Engineer: The target is nitrogen regulatory protein P-II from Hyphomicrobiales, and the binder is a nanobody. What kind of surface does the binder cover? These are the starting sequences, each numbered sequentially from its first residue.

Target: MSDPDPVDLERIKVEILLDSPLVRRVEEAAERHGLTGWTVLPTLSGSGRSGRWRDDQVTGAASKVLFTTVCNREKAEAFTRELSPVLEAYGSVLLKSKVEVVRPGKF

Starting binder: QVQLQESGGGLVQAGGSLRLSCAASGSVVSLNDVTWYRQAPGKQREWVATMLVDLPIKYASSVEGRFTLSRDNAKNTVYLQMNSLKPEDTAVYYCNLLEGGTFYWGQGTQVTVSS

In silico complex, binder last:
């Protein structure tokens, strides 16, 4: 029996800054790729290559949101590969980072 | 309560054109979020083009400049005009509508581009 491989605690955090109308399509893709949890955070304002944005002052709705999830490498790669063409076309920001999870059976 | 019917597929020689239609019926409220996908045998479904209210229409890089997405609200129909077709465009094309939080799919229409 070998010692645990440190990679067994490694997961991928996926962060996507996207236009609010795209969020349901990202969530549907997450479901199809077997992601069991994610969070969608409203954004107040920001600035990027396409200019500045802020929430809608009349309705309070965020024009862009942050989608975030943590999953294993295989799921993260498949999920982001499916979404990359549409996200790139809309100028979304898609980031992956390595994280160590405290409770690996949850991810 | 929404049904989608794709049509307009067929066999065409490379360099040719086809116009696909996606007609919505039933309790359709709007055509505010319509996406075309395609799937060739043995491959994963590929995003082709998306029309969203309040955002620009966007196309996959492989079809940009050749395909044009439009709609006719009076007929509850979205069109995908496909020009300069290549053999690699051969696939079943599906339209997808997001309405009231629910995704609706058509049955697909076959496009075959011969060399």
């Amino acid at each position: 029996m070998s010692d645990p491989d440190p990679v067994d605690l490694e997961r991928i955090k996926v962060e996507i800054l996207l236009d609010s109308p795209l969020v349901r399509r990202v969530e549907e893709a997450a479901e199809r790729h077997g992601l069991t949890g994610w969070t969608v955070l409203p954004t107040l304002s920001g600035s990027g290559r396409s200019g500045r944005w802020r929430d809608d002052q009349v309705t309070g709705a965020a024009s862009k949101v942050l989608f975030t999830t943590v999953c294993n490498r295989e799921k993260a790669e498949a999920f982001t590969r499916e979404l990359s063409p549409v996200l790139e076309a809309y100028g979304s920001v898609l980031l992956k980072s390595k994280v160590e999870v405290v409770r690996p059976g949850k991810f | 309560q929404v049904q989608l019917q794709e049509s307009g597929g067929g066999l065409v020689q490379a360099g040719g054109s086809l116009r696909l239609s996606c007609a919505a019926s039933g309790s359709v409220v709007s055509l505010n979020d319509v996406t075309w996908y395609r799937q060739a045998p043995g491959k994963q479904r590929e995003w082709v083009a998306t029309m969203l209210v309040d955002l620009p229409i966007k196309y996959a890089s492989s079809v940009e400049g050749r395909f044009t997405l439009s709609r006719d609200n009076a007929k509850n129909t979205v069109y995908l005009q496909m020009n300069s077709l290549k053999p690699e465009d051969t696939a079943v094309y599906y339209c997808n509508l997001l309405e009231g939080g629910t995704f609706y799919w058509g049955q697909g229409t076959q496009v075959t581009v011969s060399s």

Analyst: Mostly helix, with two characters. One side is rich in arginine: the target's Arg24 and Arg25, with Glu28 beside them. The other is greasier: Pro21, Leu22, Pro85, Val86, Ala89 and Tyr90, edged by Asp19. In the starting model, the binder's CDR1 and CDR3 face the arginines, while CDR2 and framework Trp47 cover the greasy part. Everything here, structures and outcomes alike, is a computed prediction of how binding changes, not a measurement.

Engineer: Then each trial is judged against the parent, the best design so far. Say we engineer tryptophan in place of Thr50 (CDR2) and lysine in place of Phe103 (CDR3). Thr50 touches the target's Tyr90 and hydrogen-bonds to it through its backbone; Phe103 lies on Arg24, Arg25 and Glu28. Gain, loss, or no real change?

Analyst: A predicted loss, so the parent stays. Trp50 spreads over Arg25, Pro85, Val86, Ala89 and Tyr90, but the backbone bond goes. Lys103 pairs with Glu82, yet sits near Arg32. The binding pose also shifts. Putting a positive charge among arginines is a plausible cost, though the two replacements can't be separated.

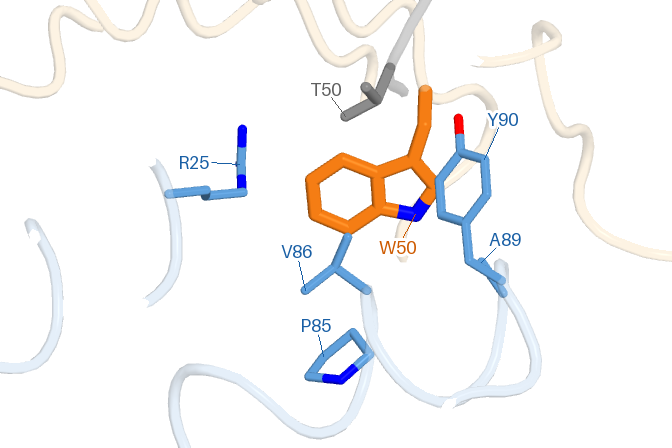
Tryptophan in place of Thr50, with the old side chain gray, the new one orange, and the target's Arg25, Pro85, Val86, Ala89 and Tyr90 blue. These views use one predicted model apiece and draw its polar contacts as dashes; the text counts only contacts that most of the models share.

Engineer: Next, two CDR3 replacements: glycine for Leu98, which rests on the target's Arg24, and histidine for Phe103. Relative to the parent, is this a tighter or a looser binder?

Analyst: Looser, by prediction; the parent stays. Gly98 has no lasting contact, His103 keeps Arg24 and Glu28 but not Arg25, and the binder's Asn96 loses its hydrogen bond to Arg25. Less side chain against the arginines probably means a weaker hold.

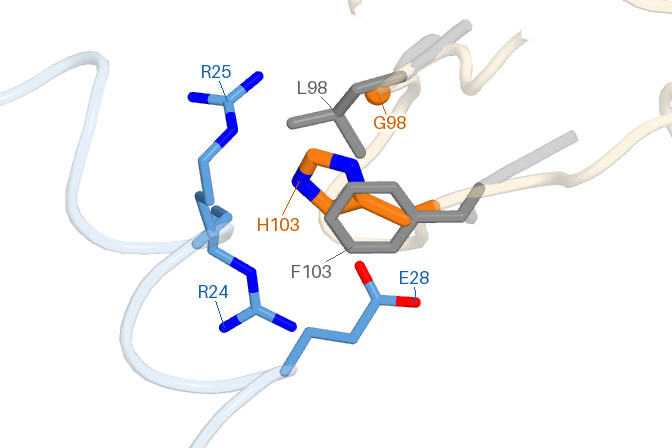
Histidine in place of Phe103 and glycine in place of Leu98, near the target's Arg24, Arg25 and Glu28.

Engineer: Now phenylalanine in place of Lys58 and tyrosine in place of Phe103. Lys58, in CDR2, lies against the target's Ala89 and Tyr90, and its side chain hydrogen-bonds to Ala89's backbone. Could this cost the binder some of its grip?

Analyst: Yes, the predicted grip loosens greatly, and the parent stays. The model finds no reliable placement for the variant, so its contacts can't be read and the reason stays open.

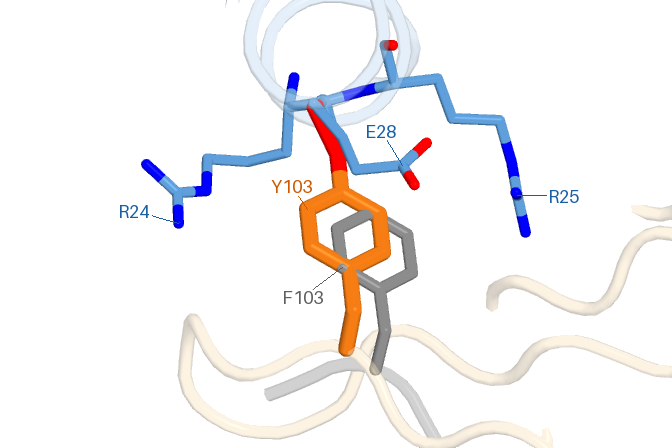
Tyrosine in place of Phe103, near the target's Arg24, Arg25 and Glu28.

Engineer: Serine in place of Asp33 and valine in place of Leu52: keep or toss? Asp33, in CDR1, forms a salt bridge with the target's Arg25. Leu52, in CDR2, covers Pro21, Leu22 and Tyr90.

Analyst: Keep; predicted binding improves, and this variant becomes the parent. Ser33 hydrogen-bonds to Arg25 through both backbone and side chain. Val52 touches only Pro21, while the binder's Leu55 adds Leu22 to its contacts. Tyr37 loses its hydrogen bond to Arg25. With contacts both won and lost, they don't clearly explain the gain.

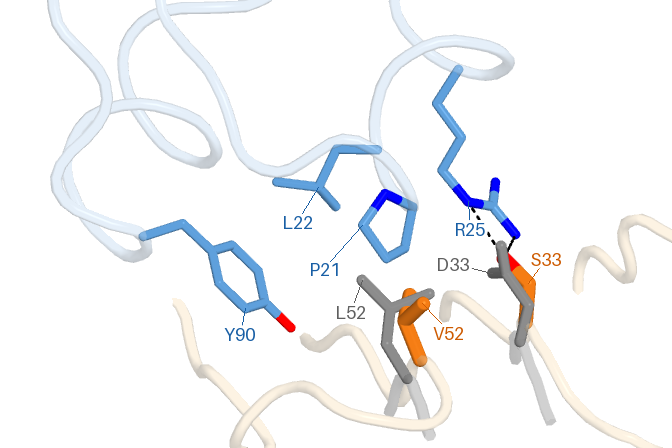
Valine in place of Leu52 and serine in place of Asp33, near the target's Pro21, Leu22, Arg25 and Tyr90.

Engineer: From that parent, tyrosine in place of Val52 and valine in place of Leu55. Val52 touches the target's Pro21; Leu55, also in CDR2, reaches Asp19, Pro21, Leu22 and Tyr90. Would this help or hurt?

Analyst: Hurt, and badly, by prediction. The parent stays. No trustworthy pose emerges to show new contacts. Valine is smaller than leucine, so it may cover less of the greasy patch, but Tyr52 could equally be at fault.

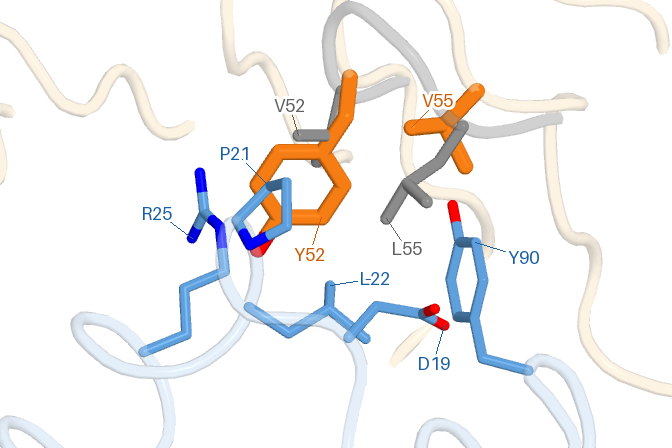
Valine in place of Leu55 and tyrosine in place of Val52, laid onto the earlier design's pose, near the target's Asp19, Pro21, Leu22, Arg25 and Tyr90.

Engineer: Three replacements: phenylalanine for Leu55, aspartate for Leu98, which lies on the target's Arg24, and leucine for Gly101, a CDR3 residue only grazing Arg24. Could they give a tighter hold?

Analyst: No, a much looser hold is predicted, and the parent stays. The variant's position is too uncertain to read. Aspartate's charge should suit Arg24, so charge alone doesn't explain the loss.

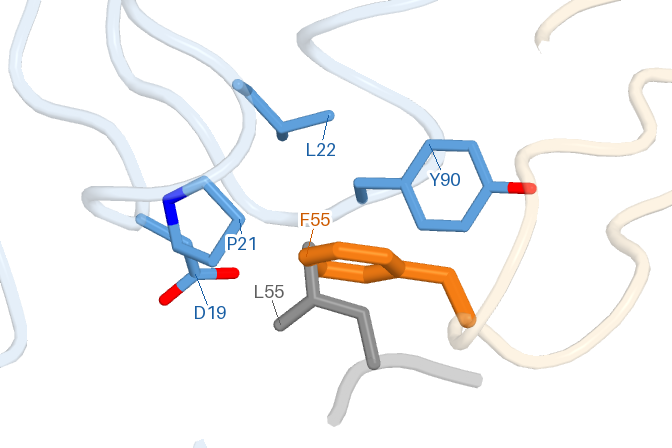
Phenylalanine in place of Leu55, near the target's Asp19, Pro21, Leu22 and Tyr90.

Engineer: Say we engineer glutamate in place of Thr35, phenylalanine in place of Val52 and tyrosine in place of Leu97. Thr35, in CDR1, hydrogen-bonds to the target's Arg25; Val52 touches Pro21; Leu97, in CDR3, just brushes Arg25. Gain, loss, or no real change?

Analyst: A predicted gain, and all three go into the new parent. Glu35 forms a salt bridge with Arg25, Phe52 covers Leu22, and Tyr97 finds no lasting partner. The binder's Tyr37 regains its bond to Arg25 and Pro56 now touches Tyr90, while Ser33 and Lys58 lose their hydrogen bonds. Opposite charge at Arg25 is a likely contributor, not an isolated one.

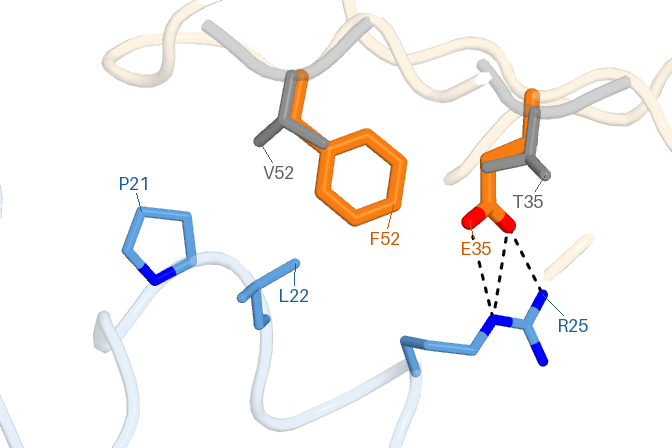
Phenylalanine in place of Val52 and glutamate in place of Thr35, near the target's Pro21, Leu22 and Arg25.

Engineer: Now glutamine for Glu35, proline for Thr50 and leucine for Phe103. Glu35 pairs with the target's Arg25, Thr50 holds Tyr90, and Phe103 covers Arg24, Arg25 and Glu28. Tighter or looser than the parent?

Analyst: Far looser, as modelled; the parent stays. The new contacts can't be determined. Glutamine is uncharged and cannot keep the salt bridge, which may be part of the loss.

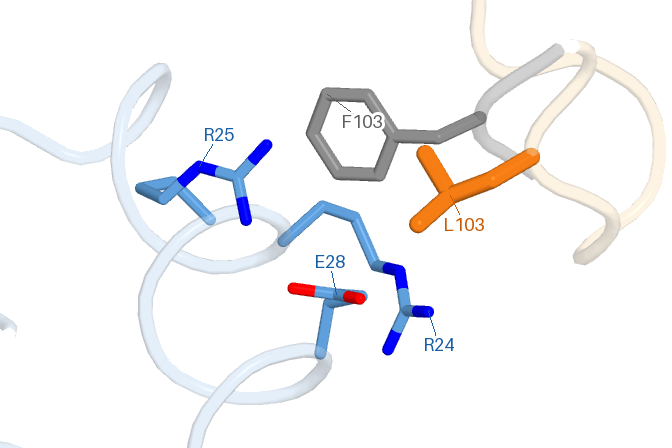
Leucine in place of Phe103, laid onto the earlier design's pose, near the target's Arg24, Arg25 and Glu28.

Engineer: Could leucine in place of Gly101 and tyrosine in place of Phe103 cost some grip? In this parent, Gly101's backbone hydrogen-bonds to the target's Arg24.

Analyst: Yes, a great deal of it, by prediction, so the parent stays. Yet Leu101 keeps that bond and also lies on Arg24. Tyr103 keeps all three of the old contacts and adds a hydrogen bond to Arg25's backbone. Phe52 even gains Pro21. The contacts don't explain this result.

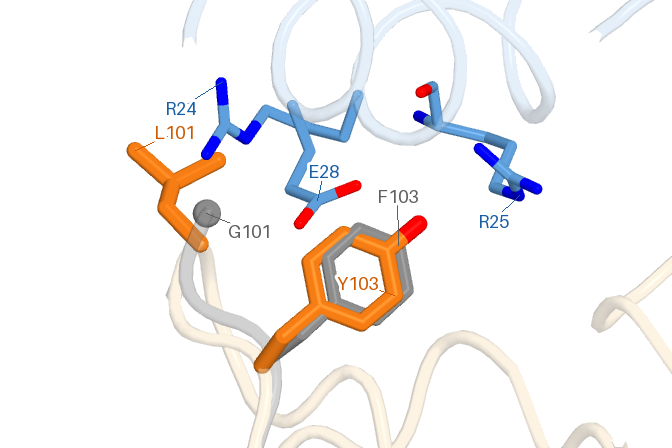
Tyrosine in place of Phe103 and leucine in place of Gly101, near the target's Arg24, Arg25 and Glu28.

Engineer: Glutamine in place of Glu35, phenylalanine in place of Pro56 and glutamate in place of Gly101: keep or toss? Pro56, in CDR2, touches the target's Tyr90 and hydrogen-bonds to it through its backbone.

Analyst: Toss; predicted binding is far worse, and the parent stays. The model can't place this variant with confidence. Losing the negative charge opposite Arg25 may again matter, but three changes are mixed together.

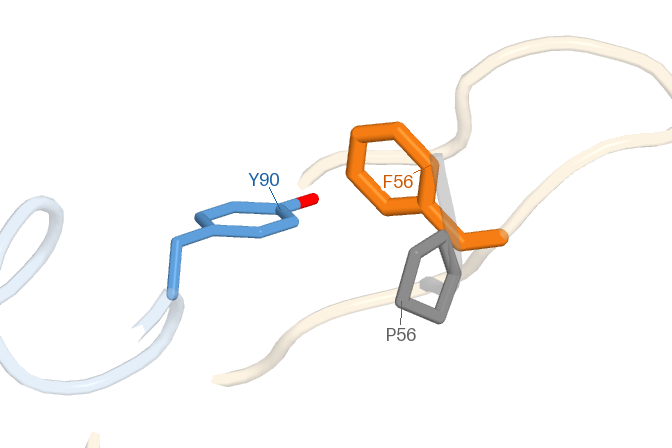
Phenylalanine in place of Pro56, laid onto the earlier design's pose, near the target's Tyr90.

Engineer: Valine for Asp54, leucine for Lys58 and isoleucine for Gly101. Asp54, in CDR2, makes slight contact with the target's Pro21 and Ala62; Lys58 lies on Ala89 and Tyr90. Help or hurt?

Analyst: Hurt severely, by prediction. The parent stays. With no dependable pose, the contacts are silent. Two charged side chains become greasy, which may be unfavorable, but nothing shows which replacement matters.

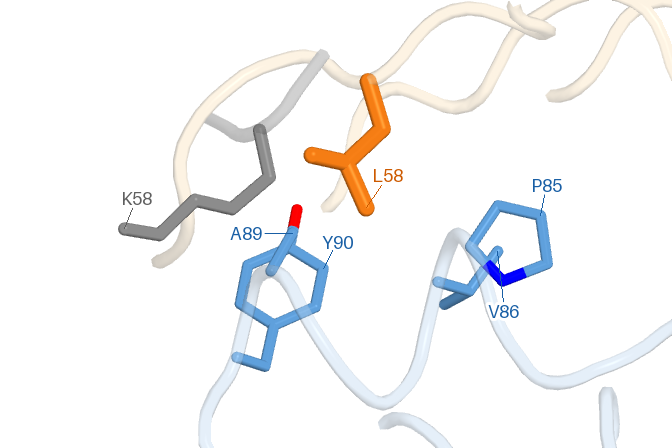
Leucine in place of Lys58, near the target's Pro85, Val86, Ala89 and Tyr90.

Engineer: Could phenylalanine for Thr50, asparagine for Phe52 and aspartate for Pro56 give a tighter hold? Phe52 covers the target's Leu22; Thr50 and Pro56 both hold Tyr90.

Analyst: No, a far looser one is expected, and the parent stays. Where the variant would sit is unclear. Polar asparagine is a poor match for greasy Leu22, a possible part of the cause.

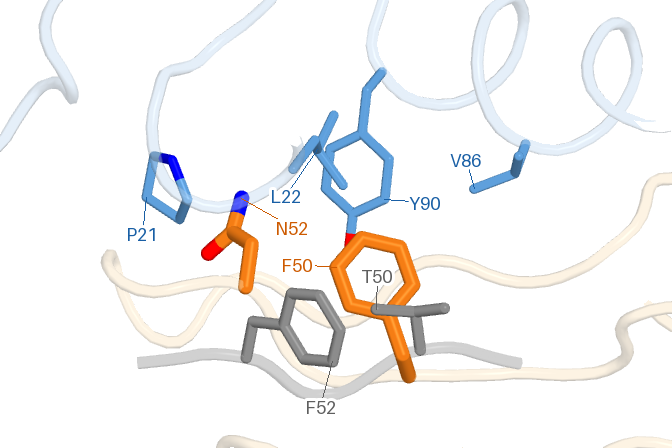
Phenylalanine in place of Thr50 and asparagine in place of Phe52, laid onto the earlier design's pose, near the target's Pro21, Leu22, Val86 and Tyr90.

Engineer: Say we engineer asparagine for Leu98, alanine for Gly101 and tyrosine for Phe103, all in CDR3 and all touching the target's Arg24 beforehand. Gain, loss, or no real change?

Analyst: A large predicted loss; the parent stays. Asn98 only grazes Arg25, Glu28 and Arg32. Ala101 moves to Glu31, and Tyr103 to Arg32, with a hydrogen bond to Glu82. Phe52 gains Arg25 and Tyr90, while Pro56 no longer rests on Tyr90. All three replaced residues give up Arg24, which may be the cost.

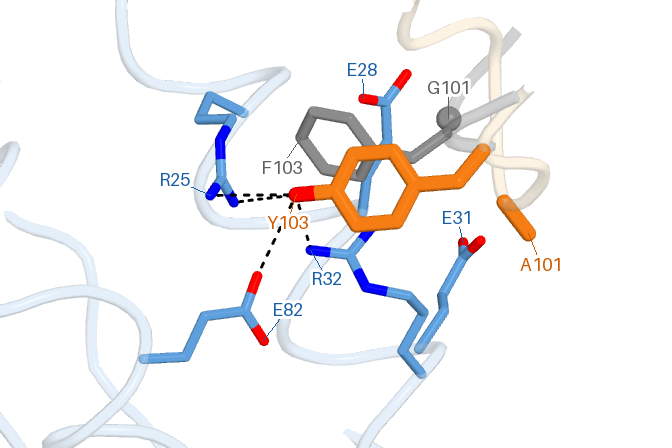
Tyrosine in place of Phe103 and alanine in place of Gly101, with the old binder laid onto the new pose, near the target's Arg25, Glu28, Glu31, Arg32 and Glu82.

Engineer: Glycine for Thr50, proline for Leu55 and phenylalanine for Tyr59, a CDR2 residue that grazes the target's Ala89. Tighter or looser than the parent?

Analyst: Much looser, by prediction, so the parent stays. No new contacts can be trusted. Glycine and proline offer less side chain than threonine and leucine, which may leave the greasy patch less covered.

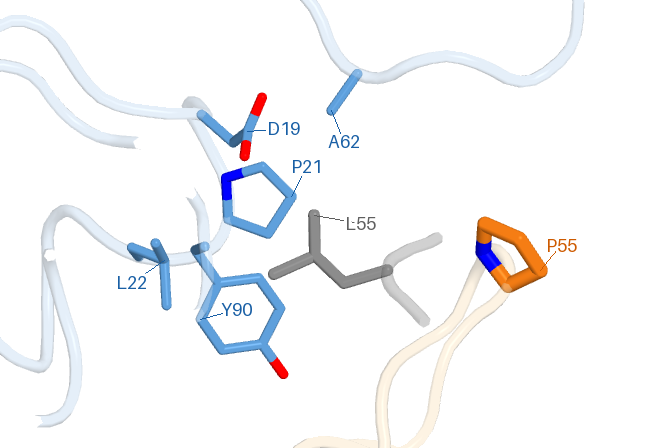
Proline in place of Leu55, laid onto the earlier design's pose, near the target's Asp19, Pro21, Leu22, Ala62 and Tyr90.

Engineer: Could threonine for Glu35, leucine for Ile57 and tyrosine for Phe103 cost some grip? Ile57, in CDR2, only skims the target's Tyr90.

Analyst: Yes, a large share of it, as computed; the parent stays. The pose is again unreliable. Threonine, the starting residue here, carries no charge to pair with Arg25, a plausible but unisolated cause.

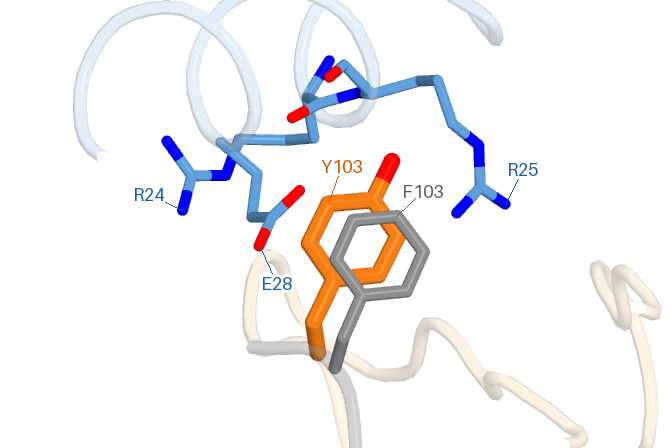
Tyrosine in place of Phe103, near the target's Arg24, Arg25 and Glu28.

Engineer: Leucine in place of Ile57 and alanine in place of Lys58: keep or toss?

Analyst: Toss; binding is predicted to worsen, though not drastically. The parent stays. Leu57 still skims Tyr90. Ala58 keeps Tyr90 but loses Ala89, and Thr50's backbone bond to Tyr90 disappears. Alanine's shorter side chain probably covers less.

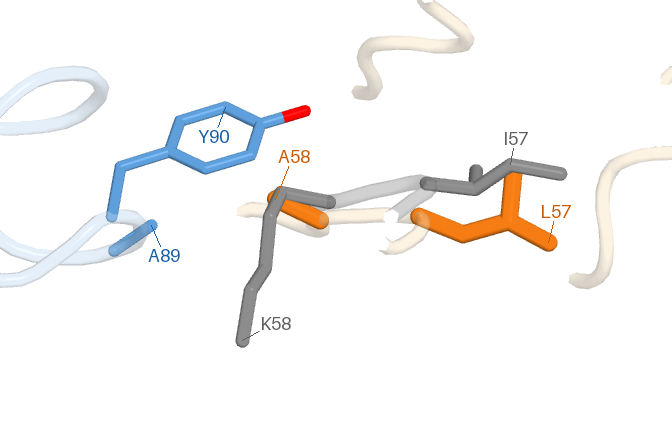
Alanine in place of Lys58 and leucine in place of Ile57, near the target's Ala89 and Tyr90.

Engineer: And serine at both of those positions, Ile57 and Lys58: help or hurt?

Analyst: Hurt, with a large predicted loss; the parent stays. The model offers no firm placement. Serine is small and polar, so it likely covers Ala89 and Tyr90 poorly.

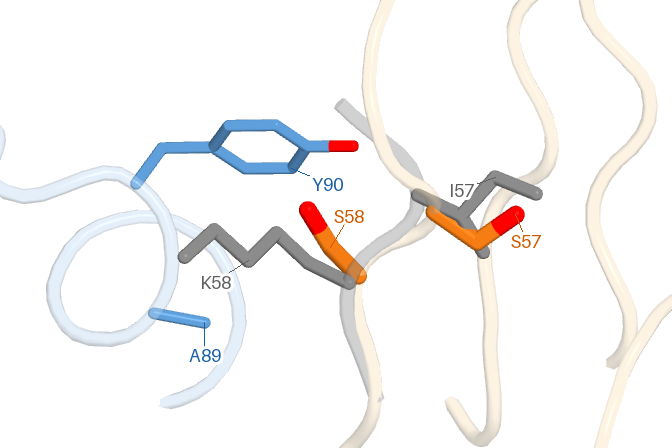
Serine in place of Lys58 and of Ile57, laid onto the earlier design's pose, near the target's Ala89 and Tyr90.

Engineer: Could tryptophan for Leu55, with aspartate for both Leu98 and Gly101, give a tighter hold?

Analyst: No, a far looser hold is predicted, and the parent stays. Both aspartates form salt bridges with Arg24, Glu35 gains further contact with Arg25, and Phe52 adds Pro21 and Tyr90. But Trp55 keeps only Asp19 and Pro21, losing Leu22 and Tyr90, and Pro56 no longer rests on Tyr90. The lost greasy contacts may outweigh the added charge pairs.

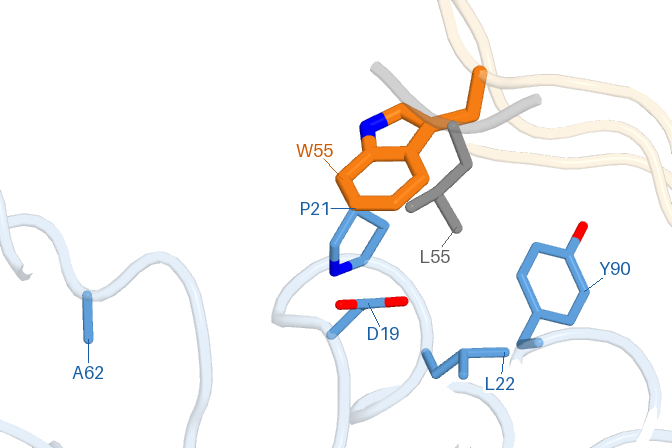
Tryptophan in place of Leu55, near the target's Asp19, Pro21, Leu22, Ala62 and Tyr90.

Engineer: That was the last trial. Which design is best overall?

Analyst: The parent carrying Ser33, Glu35, Phe52 and Tyr97. It is predicted to bind far better than the start, with moderate confidence in its modelled interface.

Best binder: QVQLQESGGGLVQAGGSLRLSCAASGSVVSLNSVEWYRQAPGKQREWVATMFVDLPIKYASSVEGRFTLSRDNAKNTVYLQMNSLKPEDTAVYYCNYLEGGTFYWGQGTQVTVSS

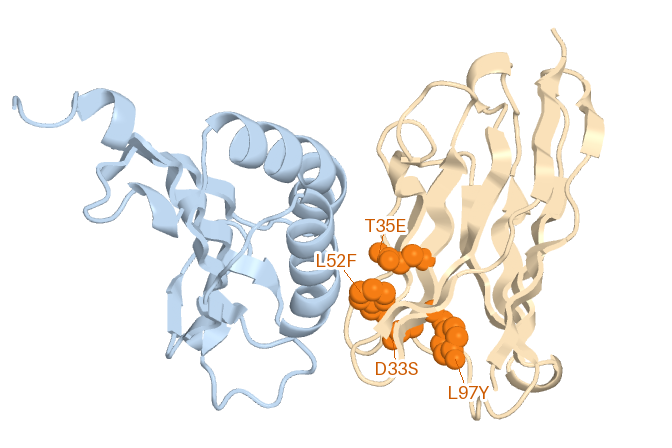
The whole final complex, target pale blue and binder pale orange, with the side chains that differ from the start as orange spheres.

Engineer: So what does this target want from a binder?

Analyst: The predictions favor a negative charge facing the target's Arg25, supplied by Glu35; uncharged glutamine or threonine there appears only in losing sets. They favor greasy side chains over Pro21, Leu22 and Tyr90: leucine at 55, where valine, phenylalanine, proline and tryptophan all sit in heavy losses, and phenylalanine at 52, rather than asparagine or tyrosine.

Around Tyr90 and Ala89, they favor keeping Thr50, Pro56 and the long side chain of Lys58. Against Arg24, they favor Leu98, Gly101 and the aromatic ring of Phe103. Even tyrosine at 103 always comes with a large loss, though never alone.

What to avoid is lysine among the arginines, small or polar residues over the greasy patch, and trading greasy contact for extra acid near Arg24. Since every trial combines replacements, these are leanings for whole sets, not proven effects of single residues.